# Nanobody design against Pars_1056

The target is UPF0282 protein Pars_1056 from Pyrobaculum arsenaticum: MEILPVGEESLGVRSMCLYVETRDVRILFDAGVSLAPRRFGLPPHPRELERARSVRGEIVRLAQQADIITVSHYHRDHFTPWYPSVYMATDGETYKKVYGGKKVLMKSPADLNWSQRRRHYGLAKALQEAGAKAVYADGGEWRIGGTVIRASPPLWHGPAGSKTGRVIAFAVSDGEERLVFVPDVEGPVEPEPVAFLEEVKPTVVVVGGPPTYLGWELERALQRLTEIIDIGPHTLVLAHHLLRDLAWREKIEAVLQRAEKRGVRVATYAGLLGRKDELLEAMRRDLYAAEPAAAQPAEEGIDEGD

The starting binder is a 121-residue nanobody (VHH): QVQLVESGGALVQPGGSLRLSCAASGFTFSEYAMRWYRQAPGKEREWVAGISSGGSYTSYEDSVKGRFTISRDDARNTVYLQMNSLKPEDTAVYYCARYTYDSSGSTYDYWGQGTQVTVSS

The two are predicted to dock like this:
Amino acid sequence: MEILPVGEESLGVRSMCLYVETRDVRILFDAGVSLAPRRFGLPPHPRELERARSVRGEIVRLAQQADIITVSHYHRDHFTPWYPSVYMATDGETYKKVYGGKKVLMKSPADLNWSQRRRHYGLAKALQEAGAKAVYADGGEWRIGGTVIRASPPLWHGPAGSKTGRVIAFAVSDGEERLVFVPDVEGPVEPEPVAFLEEVKPTVVVVGGPPTYLGWELERALQRLTEIIDIGPHTLVLAHHLLRDLAWREKIEAVLQRAEKRGVRVATYAGLLGRKDELLEAMRRDLYAAEPAAAQPAEEGIDEGD
Amino acid sequence: QVQLVESGGALVQPGGSLRLSCAASGFTFSEYAMRWYRQAPGKEREWVAGISSGGSYTSYEDSVKGRFTISRDDARNTVYLQMNSLKPEDTAVYYCARYTYDSSGSTYDYWGQGTQVTVSS
């Protein structure tokens, strides 16, 4: 199994995009990238915009090689939009380059809020126009040669009842490795993501970590991360929300210590690539302080709460 | 009183190297981002490089990328500019600056006196 990190906050953007290749199938998980329109009262810095364009270029390149593309949920950083966006680094044709002729495993529209339902409708229409073969993946299983792909039932995006809604996770087994991609569970906080991991018994876990910069539910998230470590993967990838905080390592020190005792490697996407973390959103004040910036385009109406 | 004193400016041949230093006093140096600017004769002052407080982020103007390196030593209250592969176009007075962003949203730079760099055969 080949694992290639594509986009994440450790790579300078909002994303969890991951490329996975087995002998039988090439999968691009969540082909999305975005930038926070406001952090510390500041718009994206030119370096963040440049990074988003670079990551978008890689997403397009890898999407063309992929057999399957996933949509775990309907947040901007998890899919490619059908419209031009500066902060998502798209033009009106990008979605055709990403989804054109592809099999798309996507979350069912059940239990979506109004804004997510609109995004689902727009994306579903765009996928049809691009000639993609979209399937609602919730709880499903696919066998491709020696590779098994499995989708979880809907899981909470953070605490139960959160208006951020629900996501699906994906497990991929090639007979030697078992990777689980668990986006935007914010830790997790709820027990159901851990129950899914316990059922799969993964060798590699890629999980959307707690939003330490907001301070929400940290104690429960640390408990859940300890439970994940105790399942015994050889690698735990802590991704996404926690990497919006420069102090994330200090806030999860107990988890890092337990992982060390259990022989579990903890990494970011940058760490998997042998690179230093470049937490550009968390450093936005420093970016502006070190490098003068010209006036930037604004994108109004971007909903970061989704 | 805030003071920034640049040093290390000299006459050097094309392809040569030079290290500029900026000694800071009168403030808690480790709390501030620092920048280097330059001004060639008859031109406006232009940004060259910057370094965040704590040194975790550095940035460079495109024409100096790969040739210049900004660094800081917070124990010595000093910011440096290592300049390699110097070109005649690098001839200028070089200034260090303290970047300030206050709680009112105002931004400004506090400037040093400058040091002359001349690249000539």

The site combines two stretches of the target. One supplies loop residues F40, G41 and L42, with helical R47. The other supplies helical M283, R285, D286, L287, Y288, A289 and A290, followed by loop residues E291 and P292.

All structures and binding effects described here are computed, not measured. Numbering runs sequentially along each chain and follows no antibody scheme. Each round is compared with the parent sequence, meaning the best design so far.

## Round 1: S59N

S59 in CDR2 becomes asparagine, trading a hydroxyl for an amide. The starting binder cannot be placed reliably on the target, so the serine has no assignable contacts. The variant ranks just as poorly. Its placement is equally uncertain, which says little about what this position prefers, and the change is dropped.

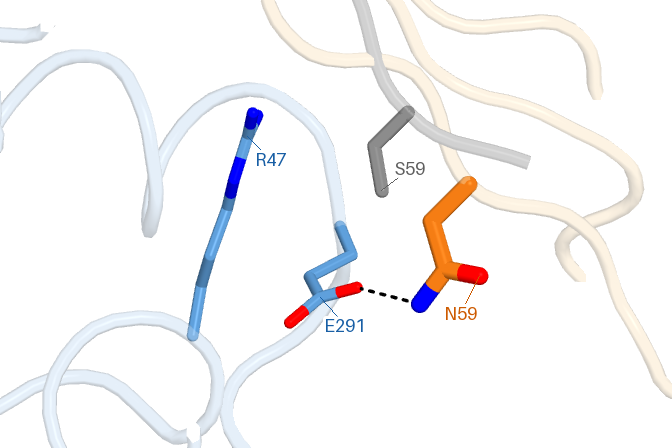
S59N is shown with target R47 and E291, with the old side chain in gray, the new one in orange and target residues in blue. Only one of the repeated predictions is pictured each time, with dashes for its possible hydrogen bonds; the description keeps to bonds found in a majority of the models.

## Round 2: R98A and T100R

CDR3 loses an arginine at 98 and gains one at 100, in a parent whose contacts are still undefined. The pair ranks higher and is carried forward. Neither A98 nor R100 consistently touches the target. An effect on loop shape is plausible, but the two changes cannot be judged separately.

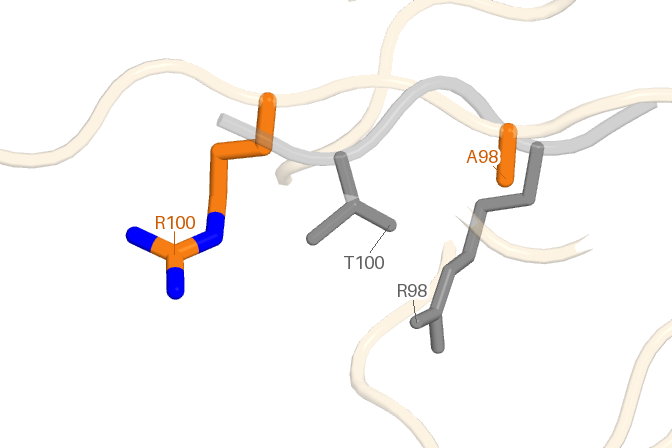
The binder changes T100R and R98A are shown in close-up.

## Round 3: T107Y

T107, a CDR3 residue with no regular target partner, becomes tyrosine. The result is a far better predicted binder and becomes the parent sequence. Y107 has no regular partner either, so contacts do not explain the gain. The aromatic ring may help support the loop from within the nanobody.

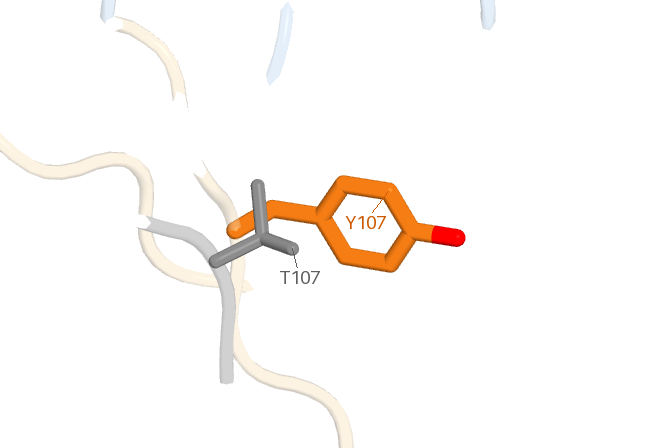
The binder change T107Y is shown in close-up.

## Round 4: S56R and R100Y

S56 in CDR2, which grazes target K276 and M283, becomes arginine, while R100, which has no lasting contact, becomes tyrosine. This design ranks far lower and is discarded. It no longer has a reliable binding position. A positive charge near target K276 could be unfavorable, but the change at 100 could equally be responsible.

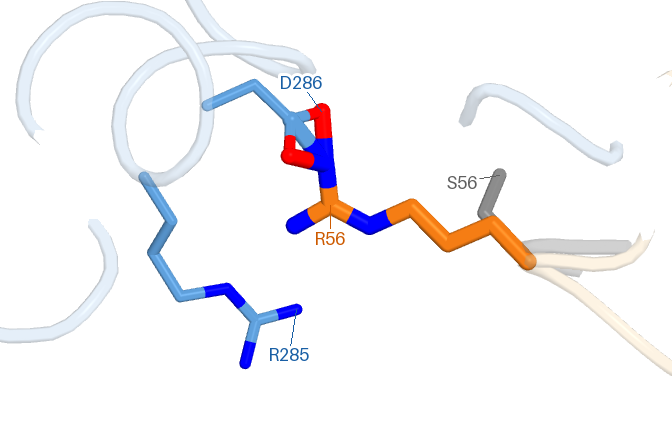
S56R is shown with target R285 and D286, with the parent superimposed on the new pose.

## Round 5: G54R and R100Y

R100Y is now paired with arginine in place of G54 in CDR2. Neither old residue engages the target steadily. The changes are expected to reduce affinity greatly, and the parent stays. Placement again becomes uncertain. Replacing a flexible glycine might strain CDR2, although that effect cannot be separated from R100Y.

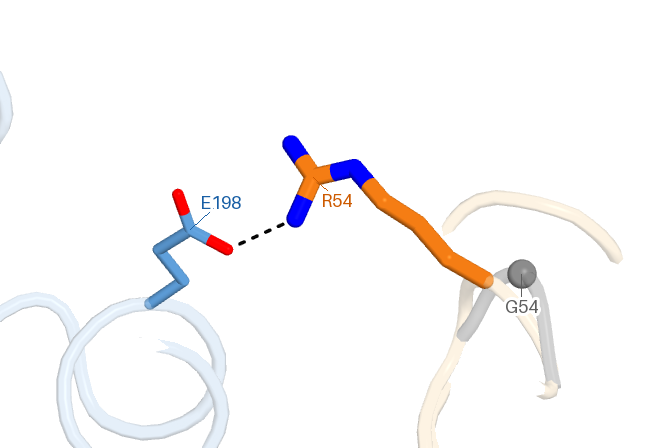
G54R is shown with target E198, with the parent superimposed on the new pose.

## Round 6: A33S and R100Y

A33 in CDR1, which rests against target A289 and A290, becomes serine, again alongside R100Y. The variant is a much poorer predicted binder and is not kept. No dependable interface remains to inspect. A hydroxyl may suit the two target alanines less well than a methyl does, but the recurring R100Y is also a suspect.

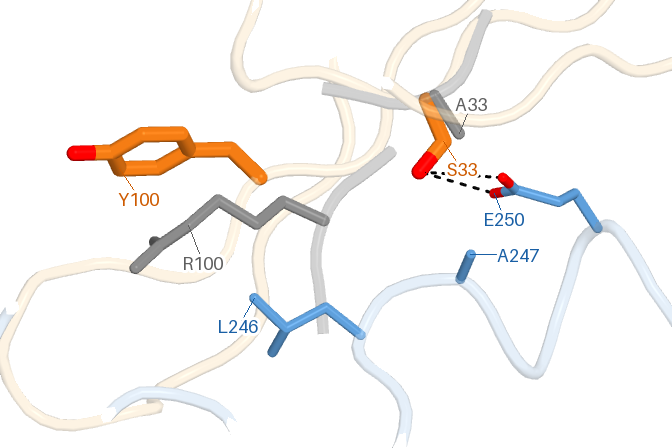
A33S and R100Y are shown with target L246, A247 and E250, with the parent superimposed on the new pose.

## Round 7: R100V

R100, still without a persistent target partner, changes alone to valine. The design ranks far lower, so arginine stays. This single change is enough to leave the binding position unresolved. The current parent seems to rely on R100 indirectly, perhaps through charge or loop shape, so the preceding three losses cannot safely be blamed on S56R, G54R or A33S.

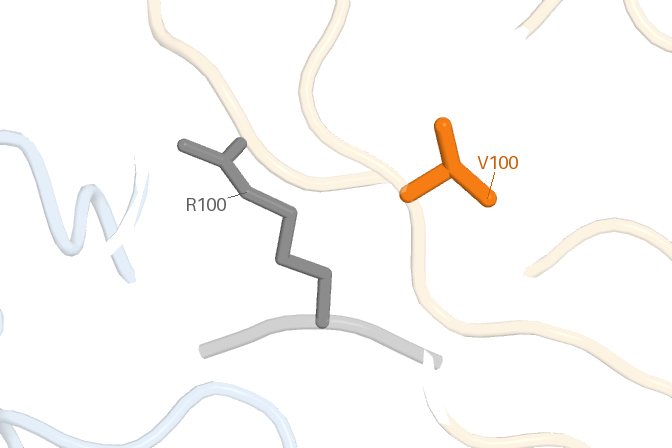
R100V is shown with the parent superimposed on the new pose.

## Round 8: S53R, R100Y, S103E and Y108F

One change falls in CDR2 and three in CDR3. In the parent, S53 brushes target D286, S103 lightly meets target F40, G41 and R285, and R100 and Y108 make no consistent contact. Together the changes are expected to enhance affinity, and all four are carried forward.

R53 lies against target D286 and forms a salt bridge with it, despite also approaching the positive target R285. E103 keeps the same light contacts, while Y100 and F108 gain none. The salt bridge is the most visible explanation, though this round does not isolate it. Arginine at 100 is evidently dispensable in this combination.

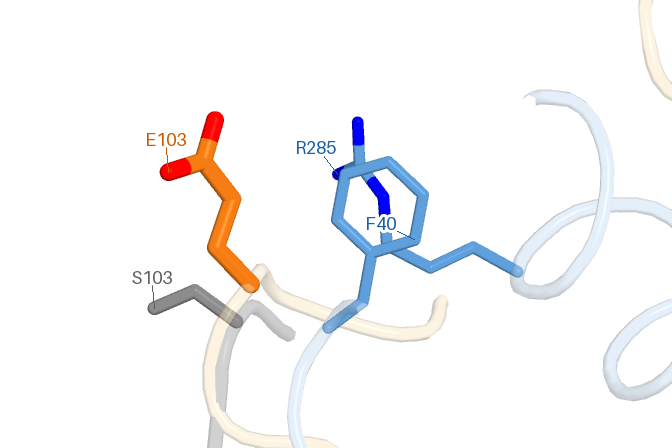
S103E is shown with target F40 and R285.

## Round 9: S104E and F108Y

In CDR3, S104, which skims target F40 and G41, becomes glutamate, and F108, outside the interface, reverts to tyrosine. The ranking hardly moves, and the parent is retained. E104 skims the same two residues, neither of which offers a positive charge to pair with, and Y108 adds no contact.

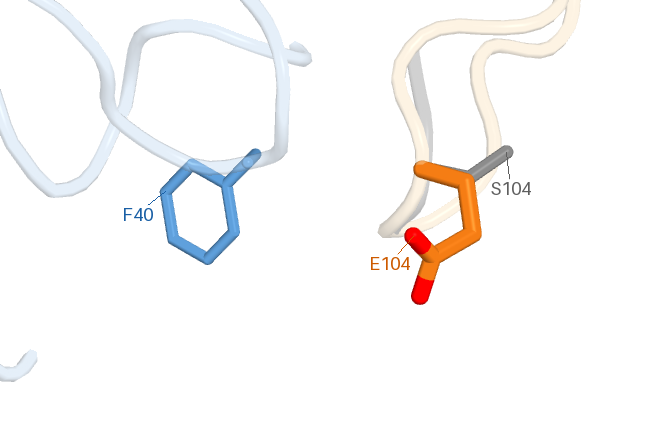
S104E is shown with target F40.

## Round 10: R53K

Lysine replaces R53, keeping the positive charge of a residue that leans on target D286 and forms a salt bridge with it. The variant is a far poorer predicted binder, and R53 stays. K53 makes only glancing contact with D286, and the salt bridge is gone. Charge alone appears insufficient: arginine's longer reach and flat guanidinium group, with several hydrogen-bond donors, probably fit this carboxylate better.

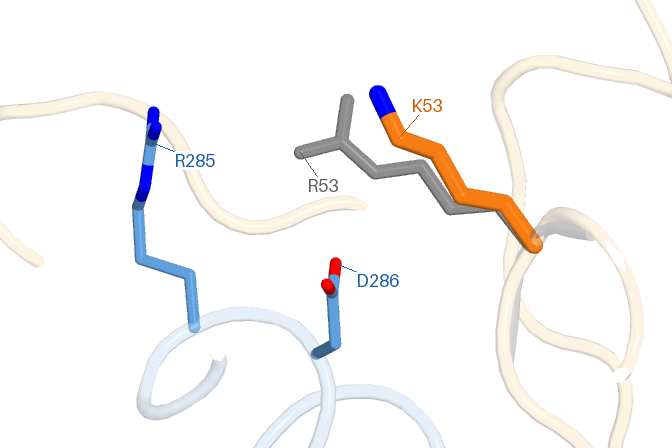
R53K is shown with target R285 and D286.

## Round 11: S56T and S106K

S56, in faint contact with target M283, becomes threonine, and S106 in CDR3, which lacks a stable partner, becomes lysine. The design ranks slightly higher and becomes the parent sequence. T56 meets M283 just as faintly, and K106 finds no partner. Threonine's extra methyl may suit the methionine, but the contacts do not show which change helps.

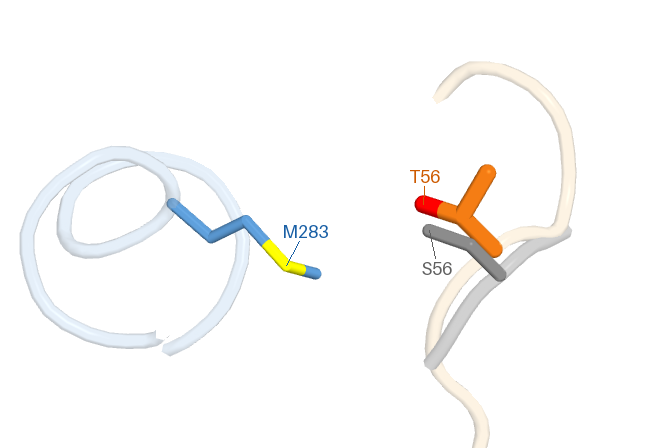
S56T is shown with target M283.

## Round 12: E61A, K65R and F108Y

Two framework changes, E61A and K65R, accompany a return to tyrosine at 108. None of the old residues holds a target contact. Predicted binding is essentially unchanged, and the changes are not kept. The new residues also stay out of the interface, which probably explains why they are tolerated.

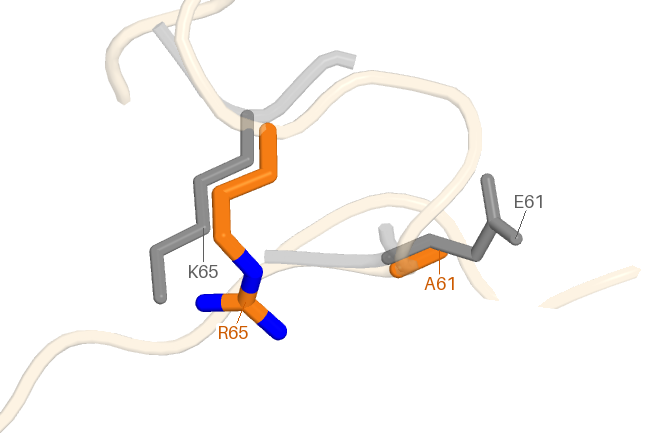
The binder changes K65R and E61A are shown in close-up.

## Round 13: R35F, S52A and Y101V

Each CDR receives one change. R35 hydrogen-bonds to the backbone of target Y288 and A289 and sits against A290 and P292. Binder S52 grazes target D286 and A290, while binder Y101 nestles among target L42, R285, Y288 and A289.

The combination is expected to reduce affinity sharply and is discarded. The binder can no longer be placed with confidence. Phenylalanine cannot supply arginine's side-chain hydrogen bonds, and valine covers much less surface than tyrosine. Either loss could matter, and a contribution from S52A cannot be excluded.

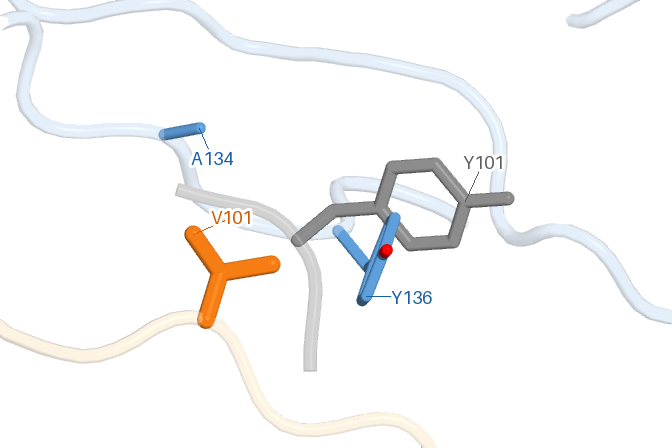
Y101V is shown with target A134 and Y136, with the parent superimposed on the new pose.

## Round 14: T56S, Y100W and K106T

T56, which brushes target M283, reverts to serine. Y100 and K106, both without steady partners, become tryptophan and threonine. This design ranks lower, leaving the parent in place. S56 still brushes M283, W100 just reaches target A289, and T106 makes no regular contact. The larger ring may disturb CDR3, or undoing round 11 may contribute; the contacts do not settle it.

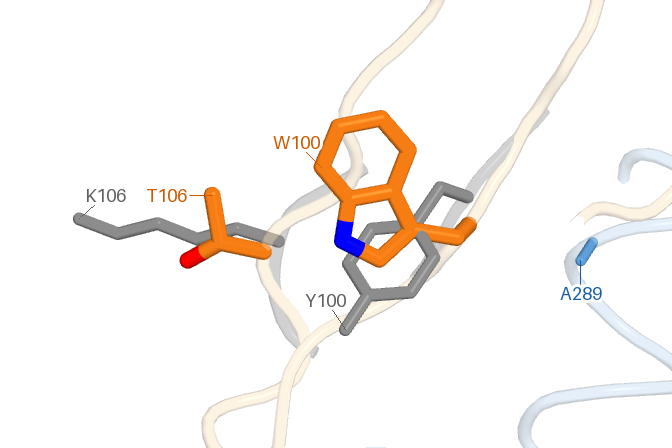
Y100W and K106T are shown with target A289.

## Round 15: D62R

This change reverses the charge of D62, a framework residue outside the interface. The variant ranks about level with the parent and is not adopted. R62 also stays off the target. Elsewhere, binder R53 regains close packing with target D286, which the current parent lacks despite keeping the salt bridge, but this brings no clear predicted benefit.

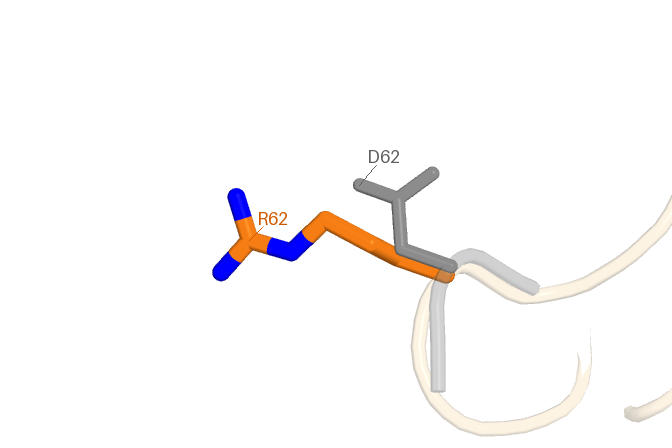
The binder change D62R is shown in close-up.

## The resulting design

The best design comes from round 11. Relative to the start it carries S53R, S56T, R98A, T100Y, S103E, S106K, T107Y and Y108F, ranks far higher, and has a confidently predicted interface.

Its sequence is: QVQLVESGGALVQPGGSLRLSCAASGFTFSEYAMRWYRQAPGKEREWVAGISRGGTYTSYEDSVKGRFTISRDDARNTVYLQMNSLKPEDTAVYYCAAYYYDESGKYFDYWGQGTQVTVSS

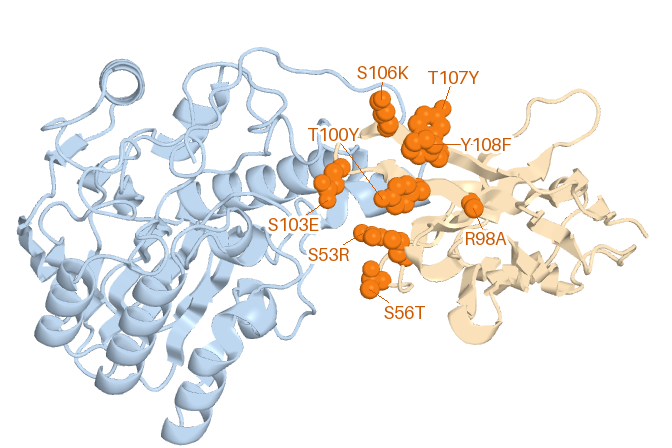
The whole final complex is shown with the target in pale blue, the binder in pale orange and side chains that differ from the start as orange spheres.

## What this target wants from a binder

The predictions favor a binder that surrounds target residues R285 to P292. The clearest side-chain preference there is arginine at binder position 53, paired with target D286.

Unchanged binder residues carry much of the remaining modelled interface, so their roles are inferred mainly from contacts. Small A33 fits against target A289 and A290, and long R35 donates hydrogen bonds to the target backbone. Aromatic rings cover the surface: Y101 spans target L42, R285, Y288 and A289, Y99 meets target A289, and W47 rests on target E291 and P292 while hydrogen-bonding to the A290 backbone. Y57 lies against target L287 and A290 and hydrogen-bonds to target R47 and E291. Binder S59 also hydrogen-bonds to E291, and binder G105 pairs backbone to backbone with target F40.

Away from direct contact, the predictions favor tyrosine at 107, while the preference at 100 depends on the surrounding sequence. They argue against lysine at 53, against replacing R35, S52 and Y101 together as in round 13, and against assuming that a CDR3 residue is free to change because it does not touch the target. The framework changes tried at 61, 62 and 65 offer no clear predicted gain.